# Fitting a nanobody to a helical face of an anti-sigma factor antagonist

This site on an anti-sigma factor antagonist from Pseudomonadota poses a mixed chemical problem. Its helices display leucines and aromatic rings beside arginine, lysine and small polar residues, so a binder meets greasy surface and positive charge side by side.

Target sequence: MMQVDVRDDAGIVLIEPTGDIDGKTAPDFQDQVLVRVQPGARIVLNLARVPFMSSAGLRSMLLIYREAKSRGAKVVLAQVNKDIRGSMSATGFLSFFVVCDSVQDGMREAGG

Starting nanobody: EVQLVESGGGLVQAGGSLRLSCVASGITIGKSLLAWYRQPPGNERDWVATIVLDDTAYADSVKGRFTVSRDNAKNTLYLQMNSLEPEDTATYYCWDLIYDIWGQGTLVTVSS

In silico complex, binder last:
């Protein structure tokens, strides 16, 4: 079961999914993120508690990127584990995102 | 109905060039998320290039040699392949991420 925690911190929306993002959970993950991708939104997506992301999850990430770009919103990734980072790199998805090692760096990047 | 049809494959000498086309119907190609993949004989499909709105990304093995582009008037995605190597021999597929639809593929054979 996957859970998504959302909070506002100084005008930046922090989104923290917990659990695997796969074919069963990706639609809910995608929907919960996309509702926050409003014009001009500043979002940090903290993946610290996401151990695994399937191809379905990676597709959801690109859909999120497209919507953010089209609406002038900014989505920064934080704490992407080695396996997910590797999968994103191997499929070219990583080059579309700003990836930070910490939430604090992510908040600065989204804010700036 | 969404349909993707690849063409432009063939036999080419090492060092040569080819341009592949992917004609789309049932979607507006300029608003979609599109990628090129390739499947070498006896192997799995490998990512080649992705285009998201105006942003592009390429696999390291093709960077600098291949260029993805689109022509919105013709609703067509292109892959310009230069400096072809025998390792580029594969069936090339276009993929629409939003509809999760693949074309039938077009075979590229690069001889030494």
């Amino acid at each position: 079961m996957m859970q998504v925690d959302v909070r506002d911190d100084a005008g930046i929306v922090l989104i923290e999914p917990t659990g695997d993002i796969d074919g069963k959970t990706a639609p809910d993950f995608q929907d919960q993120v996309l509702v926050r991708v409003q014009p001009g939104a500043r979002i940090v997506l903290n993946l610290a508690r996401v151990p695994f992301m399937s191809s379905a999850g990676l597709r959801s990430m690109l859909l999120i990127y497209r919507e953010a770009k089209s609406r002038g919103a900014k989505v920064v990734l934080a704490q992407v584990n080695k396996d997910i980072r590797g999968s994103m790199s191997a499929t070219g998805f990583l080059s579309f995102f700003v990836v930070c090692d910490s939430v604090q760096d992510g908040m600065r990047e989204a804010g700036g | 109905e969404v349909q993707l049809v690849e063409s432009g494959g063939g036999l080419v000498q090492a060092g040569g060039s080819l341009r592949l086309s992917c004609v789309a119907s049932g979607i507006t190609i300029g608003k979609s998320l599109l990628a090129w993949y390739r499947q070498p004989p006896g192997n799995e499909r490998d990512w080649v290039a992705t285009i998201v709105l105006d942003d592009t990304a390429y696999a390291d093995s093709v960077k600098g040699r291949f260029t993805v582009s689109r022509d919105n008037a013709k609703n067509t995605l292109y892959l310009q392949m230069n400096s072809l190597e025998p390792e580029d021999t594969a069936t090339y597929y276009c993929w629409d991420l939003i509809y999760d639809i693949w074309g039938q593929g077009t075979l590229v054979t690069v001889s030494s």

Computation, not measurement, supplies every structure and every judgment of whether binding rises, falls or holds. Each candidate swaps nanobody residues in the parent, the best design so far, which stays in place unless a replacement is stated. Numbering is sequential along each chain, and CDR1 to CDR3 are the nanobody's binding loops.

## 1. Positions 55 and 57

This candidate has arginine in place of Asp55 and valine in place of Ala57, both in CDR2. Both old residues touch target Phe96, and the aspartate also hydrogen-bonds to Tyr65 and forms a salt bridge with Lys69. Relative to the parent, the predicted interaction is neither stronger nor weaker. The new residues keep Phe96 and reach target Ser95, the arginine through a hydrogen bond to its backbone. These gains may offset the lost bonds.

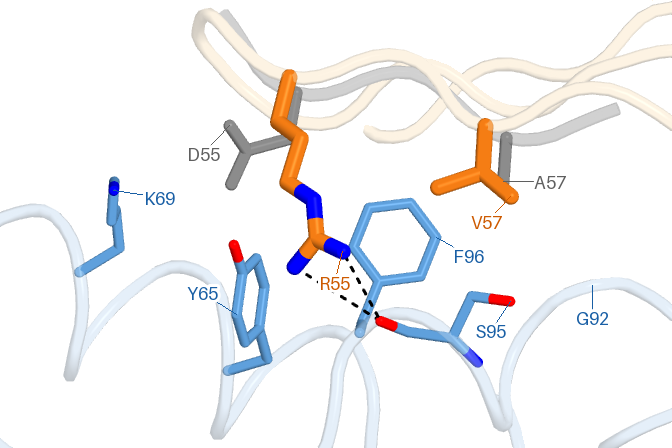
Swaps to Arg55 and Val57, with old side chains gray, new ones orange, and target residues including Lys69, Ser95 and Phe96 blue. Here and below, any dashes link polar atoms that lie close in one sampled model; the text goes by what most predictions agree on, which may be fewer bonds.

## 2. Positions 53, 55 and 57

Isoleucine stands in place of Leu53, tyrosine in place of Asp55 and serine in place of Ala57. The leucine lies against target Arg66, Lys69 and Ser70, the others against Phe96. The swaps are expected to weaken the complex. No reliable pose emerges, so contacts cannot explain why.

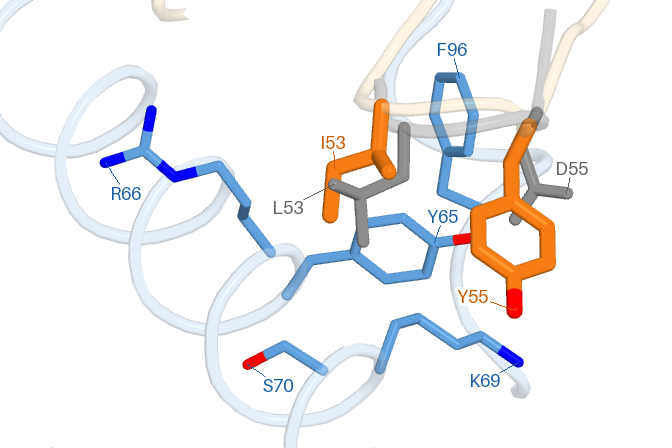
Swaps to Tyr55 and Ile53 near target Tyr65, Arg66 and Lys69.

## 3. Positions 55 and 97

Glutamate in place of Asp55 accompanies valine in place of Leu97, a CDR3 residue touching target Arg59 and Leu62. Calculations indicate that the pair is neutral toward complex formation. Glutamate loses target Phe96 but keeps the bonds to Tyr65 and Lys69, while valine keeps both partners. The conserved chemistry probably explains the tolerance.

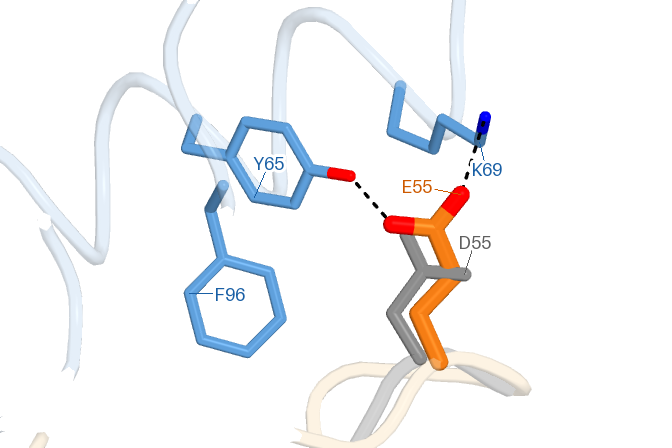
The swap to Glu55 beside target Tyr65, Lys69 and Phe96.

## 4. Positions 33, 52 and 95

The swaps are tryptophan in place of Leu33, histidine in place of Val52 and glutamate in place of Trp95. The CDR1 leucine touches target Leu62, Leu63 and Arg66, the valine touches Tyr65, Arg66 and Phe96, and the old tryptophan has no steady partner. The predicted interaction is far weaker than the parent's. No dependable pose results; crowding at 33 and 52 is one possible cause.

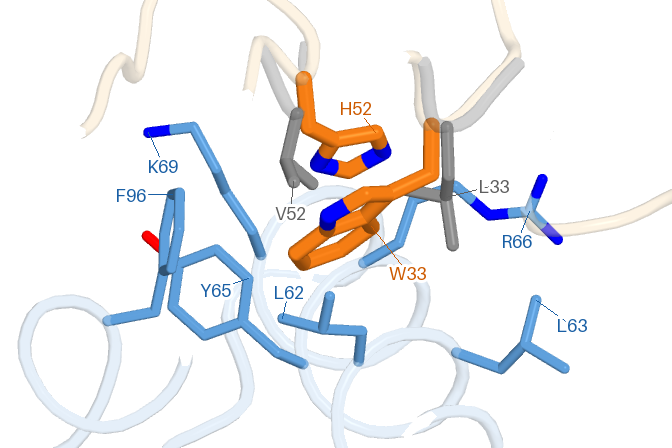
Swaps to Trp33 and His52, laid onto the parent's pose near target Leu62, Tyr65 and Arg66.

## 5. Positions 53 and 56

Glutamine appears in place of Leu53, which touches target Arg66, Lys69 and Ser70, and aspartate in place of Thr56, which grazes Phe96. A weaker complex is expected. Glutamine retains only Arg66 and aspartate finds no steady partner, although contacts to target Ala90 and Thr91 form elsewhere. Leucine may better cover the hydrocarbon stems of the basic residues.

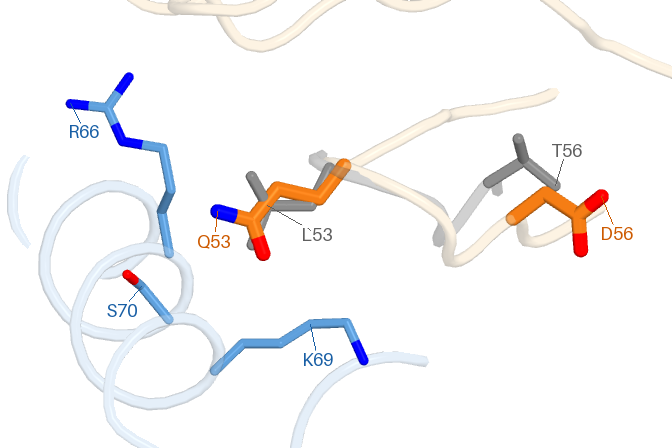
Swaps to Gln53 and Asp56 with target Arg66, Lys69 and Ser70.

## 6. Positions 55, 57 and 97

Serine in place of Asp55 and proline in place of Ala57 alter two neighbors of target Phe96, while valine in place of Leu97 alters a partner of Arg59 and Leu62. By calculation, these swaps disfavor complex formation. Proline and valine preserve their predecessors' contacts, but serine merely brushes target Tyr65. Uncompensated loss of the polar bonds, or proline's rigidity, may be responsible.

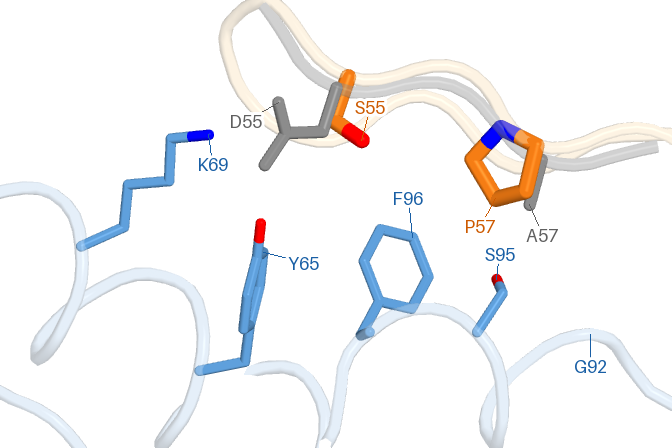
Swaps to Ser55 and Pro57 near target Tyr65, Lys69 and Phe96.

## 7. Positions 50, 55 and 57

This candidate carries phenylalanine in place of Thr50, valine in place of Asp55 and tryptophan in place of Ala57, all positions touching target Phe96. Relative to the parent, the modelled interaction is much weaker. The pose is uncertain, but two added aromatic side chains may overfill the space around Phe96.

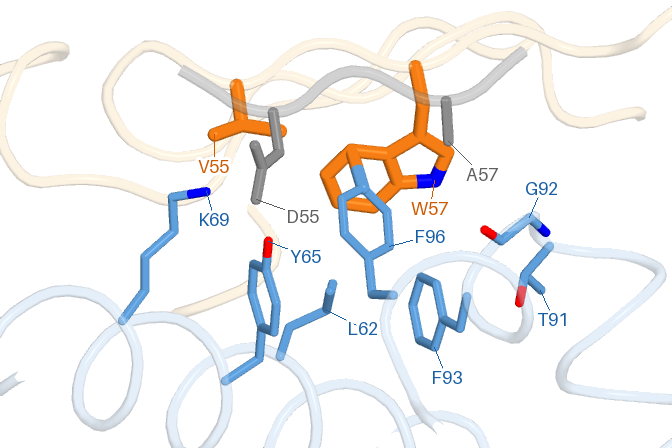
Swaps to Trp57 and Val55 near target Tyr65, Lys69 and Phe96.

## 8. Positions 52, 55 and 57

Isoleucine sits in place of Val52, threonine in place of Asp55 and proline in place of Ala57. All three originals touch target Phe96, and the first two also meet Tyr65. The swaps are expected to weaken the complex. Isoleucine adds target Leu62 and proline adds Ser95, but threonine bonds to neither Tyr65 nor Lys69. The extra packing apparently cannot offset that loss or a stiffened loop.

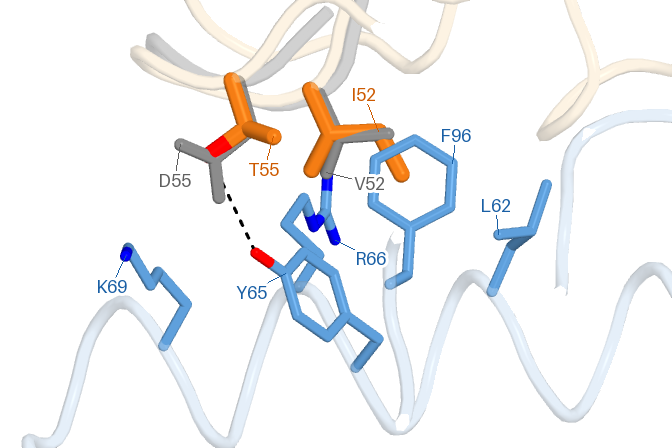
Swaps to Ile52 and Thr55 near target Leu62, Tyr65 and Lys69.

## 9. Positions 97 and 98

CDR3 receives isoleucine in place of Leu97, which touches target Arg59 and Leu62, and methionine in place of Ile98, which touches Leu63. Calculations indicate that the pair favors complex formation, and this candidate becomes the parent. Position 97 keeps its partners, while methionine only skims target Arg59, Leu63 and Arg66. These contacts do not explain the gain.

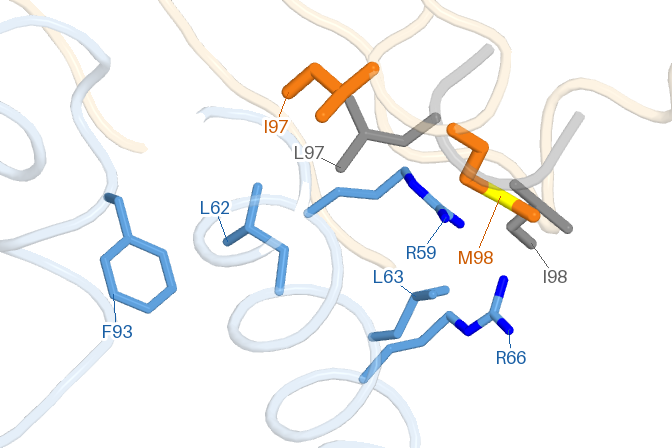
Swaps to Ile97 and Met98 near target Arg59, Leu62 and Leu63.

## 10. Positions 53 and 55

Phenylalanine in place of Leu53 and tryptophan in place of Asp55 change two partners of target Lys69. The predicted interaction is far weaker than the parent's. No trustworthy pose is found; the rings may be too bulky, and neither can form a salt bridge.

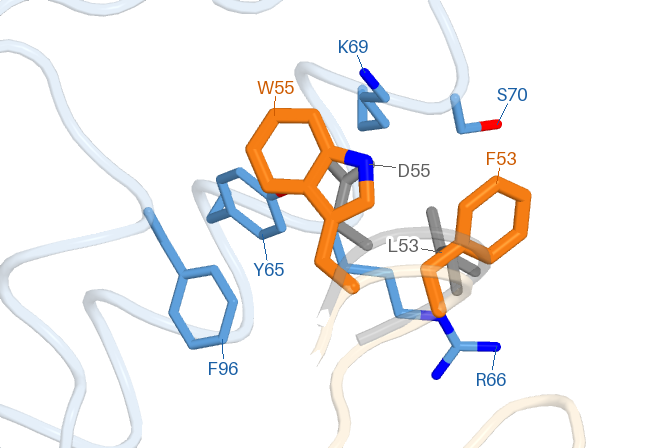
Swaps to Trp55 and Phe53 near target Tyr65, Arg66 and Lys69.

## 11. Positions 52 and 57

Tyrosine stands in place of Val52, which meets target Tyr65, Arg66 and Phe96, and isoleucine in place of Ala57, beside Phe96. The complex is expected to weaken greatly. Tyrosine trades target Arg66 for Leu62 and isoleucine adds Ser95, while binder Lys31 and Leu33 lose their hold on Arg66. The larger side chains plausibly shift the nanobody on the helices.

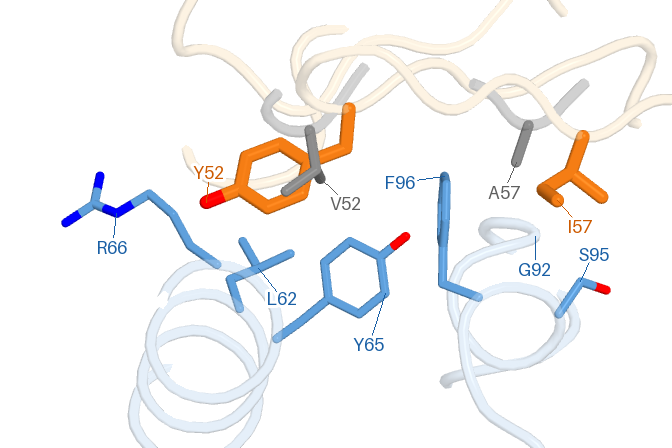
Swaps to Tyr52 and Ile57 near target Leu62, Arg66 and Phe96.

## 12. Positions 50, 53 and 55

The swaps are methionine in place of Thr50, aspartate in place of Leu53 and serine in place of Asp55. The threonine touches target Phe96, and the other two meet Lys69. Calculations indicate that the combination disfavors binding. Methionine adds target Leu62 and Phe93, and serine hydrogen-bonds to Tyr65 and Lys69. However, Lys69 loses both its leucine cover and its salt bridge, which may outweigh those contacts.

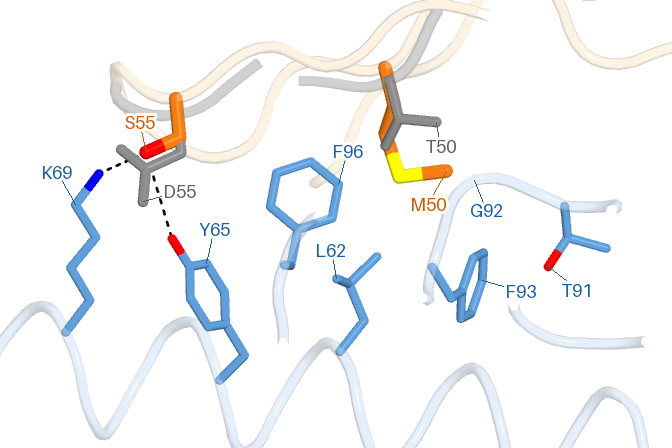
Swaps to Ser55 and Met50 near target Lys69, Phe93 and Phe96.

## 13. Positions 50, 55 and 56

CDR2 takes tryptophan in place of Thr50, isoleucine in place of Asp55 and tyrosine in place of Thr56. Each original contacts target Phe96, the last only faintly. Relative to the parent, predicted binding is much weaker. No reliable pose emerges, though excess bulk is again a plausible cause.

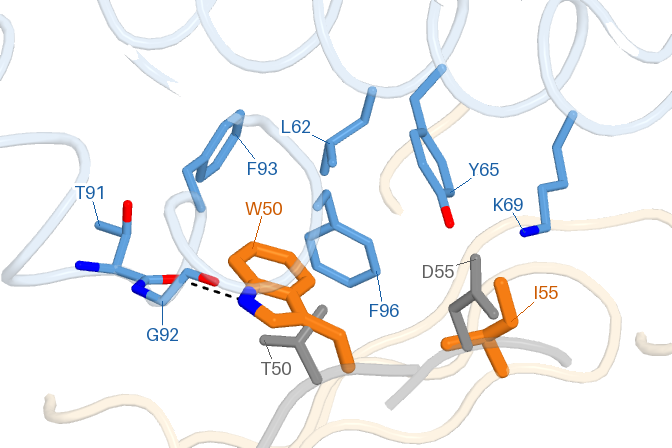
Swaps to Trp50 and Ile55 near target Tyr65, Phe93 and Phe96.

## 14. Positions 53, 57 and 98

Glutamate appears in place of Leu53, threonine in place of Ala57 and isoleucine in place of Met98. The leucine covers target Arg66 and Lys69, the alanine meets Phe96, and the methionine makes only glancing contacts. A weaker complex is expected. Threonine keeps Phe96 and isoleucine regains target Leu63, but glutamate retains only Arg66, without a salt bridge. Opposite charge seems a poor substitute for leucine's packing, although losing methionine may also matter.

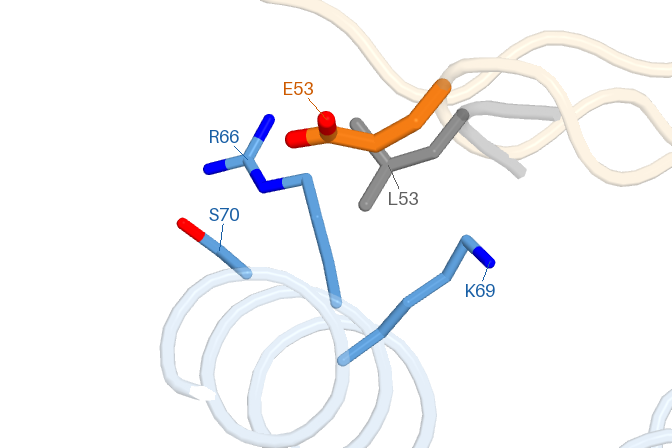
The swap to Glu53 beside target Arg66, Lys69 and Ser70.

## 15. Positions 29, 57 and 97

This candidate has leucine in place of Ile29, serine in place of Ala57 and leucine in place of Ile97. The first position has no steady partner, the second touches target Phe96, and the third touches Arg59 and Leu62. Calculations indicate that the swaps strongly favor complex formation, and all three pass into the new parent.

Serine keeps Phe96 and hydrogen-bonds to the backbone of target Gly92. Binder Leu97 adds target Leu58, framework Tyr37 bonds to the backbone of target Ala90, and position 29 still lacks a partner. A small hydroxyl and a better-seated leucine may both help, but neither is tested alone.

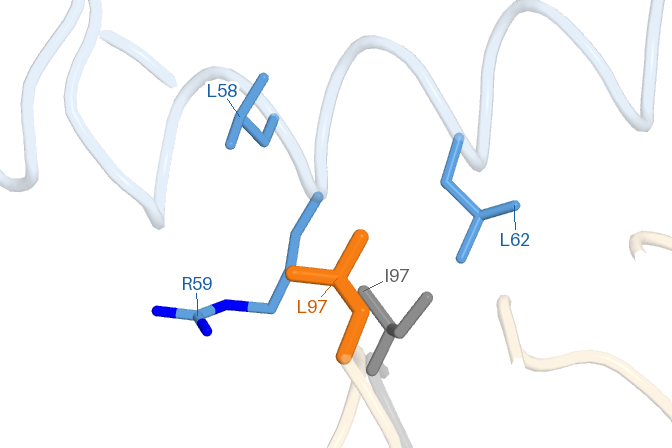
The swap to Leu97 beside target Leu58, Arg59 and Leu62.

## 16. Positions 32, 56 and 97

Valine sits in place of Ser32, alanine in place of Thr56 and aspartate in place of Leu97. The first two originals graze target Leu62 and Phe96 respectively, while the leucine rests on Leu58, Arg59 and Leu62. The predicted interaction is far weaker than the parent's. Valine and alanine make only faint contacts, and aspartate keeps just Arg59. A carboxylate probably suits the two target leucines poorly.

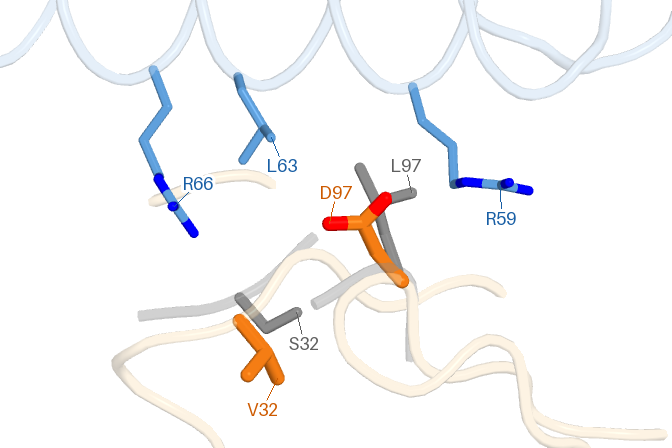
Swaps to Asp97 and Val32 near target Arg59, Leu63 and Arg66, with the parent laid onto the new pose.

## 17. Positions 28, 30 and 31

CDR1 receives isoleucine in place of Thr28, glutamate in place of Gly30 and leucine in place of Lys31. Only the lysine has a steady partner, target Arg66, which it lies against and engages through a backbone hydrogen bond. The swaps are expected to strengthen the complex and are carried forward. Leucine preserves both contacts, while the other two positions remain unengaged. Relief of repulsion between positive charges is the likely reason, though that swap is not isolated.

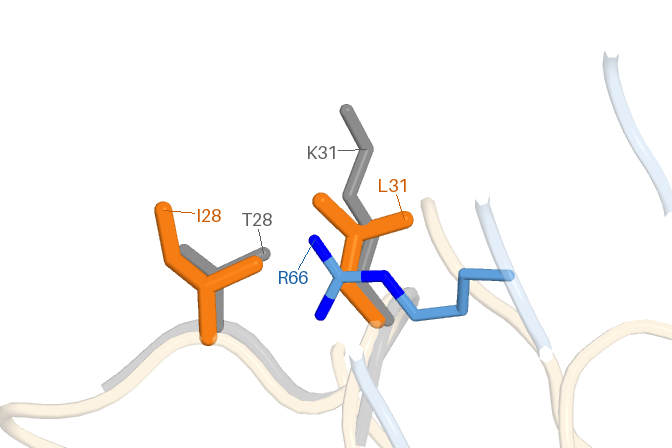
Swaps to Leu31 and Ile28 with target Arg66.

## What the predictions favor

Candidate 17 is the overall best, with far stronger predicted binding than the start. It carries Ile28, Leu29, Glu30, Leu31, Ser57 and Met98.

Final sequence: EVQLVESGGGLVQAGGSLRLSCVASGIILELSLLAWYRQPPGNERDWVATIVLDDTSYADSVKGRFTVSRDNAKNTLYLQMNSLEPEDTATYYCWDLMYDIWGQGTLVTVSS

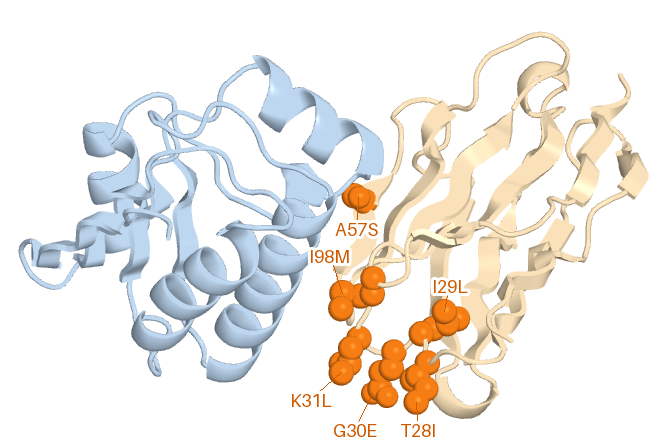
The final complex, with the target pale blue, the binder pale orange and side chains differing from the start as orange spheres.

The predictions favor moderately sized nonpolar side chains along the target stretch from Leu58 to Lys69, even beside its positive charges. Binder Leu97 and Met98 together cover target Leu58, Arg59 and Leu62, while binder Leu31 and Leu53 meet target Arg66. Binder Leu33 and Val52 span target Leu62 and the nearby aromatic rings.

Around target Phe96, compact polar residues are favored. Binder Thr50 and Ser57 bond to the target backbone, supported by binder Tyr37, Trp47 and Trp95. An acid at binder position 55 engages target Tyr65 and Lys69, although arginine is tolerated in one pairing.

The predictions argue against combinations that put aromatic bulk or proline into CDR2, polar residues at binder position 53 or an acid at 97, and probably against a positive charge at 31.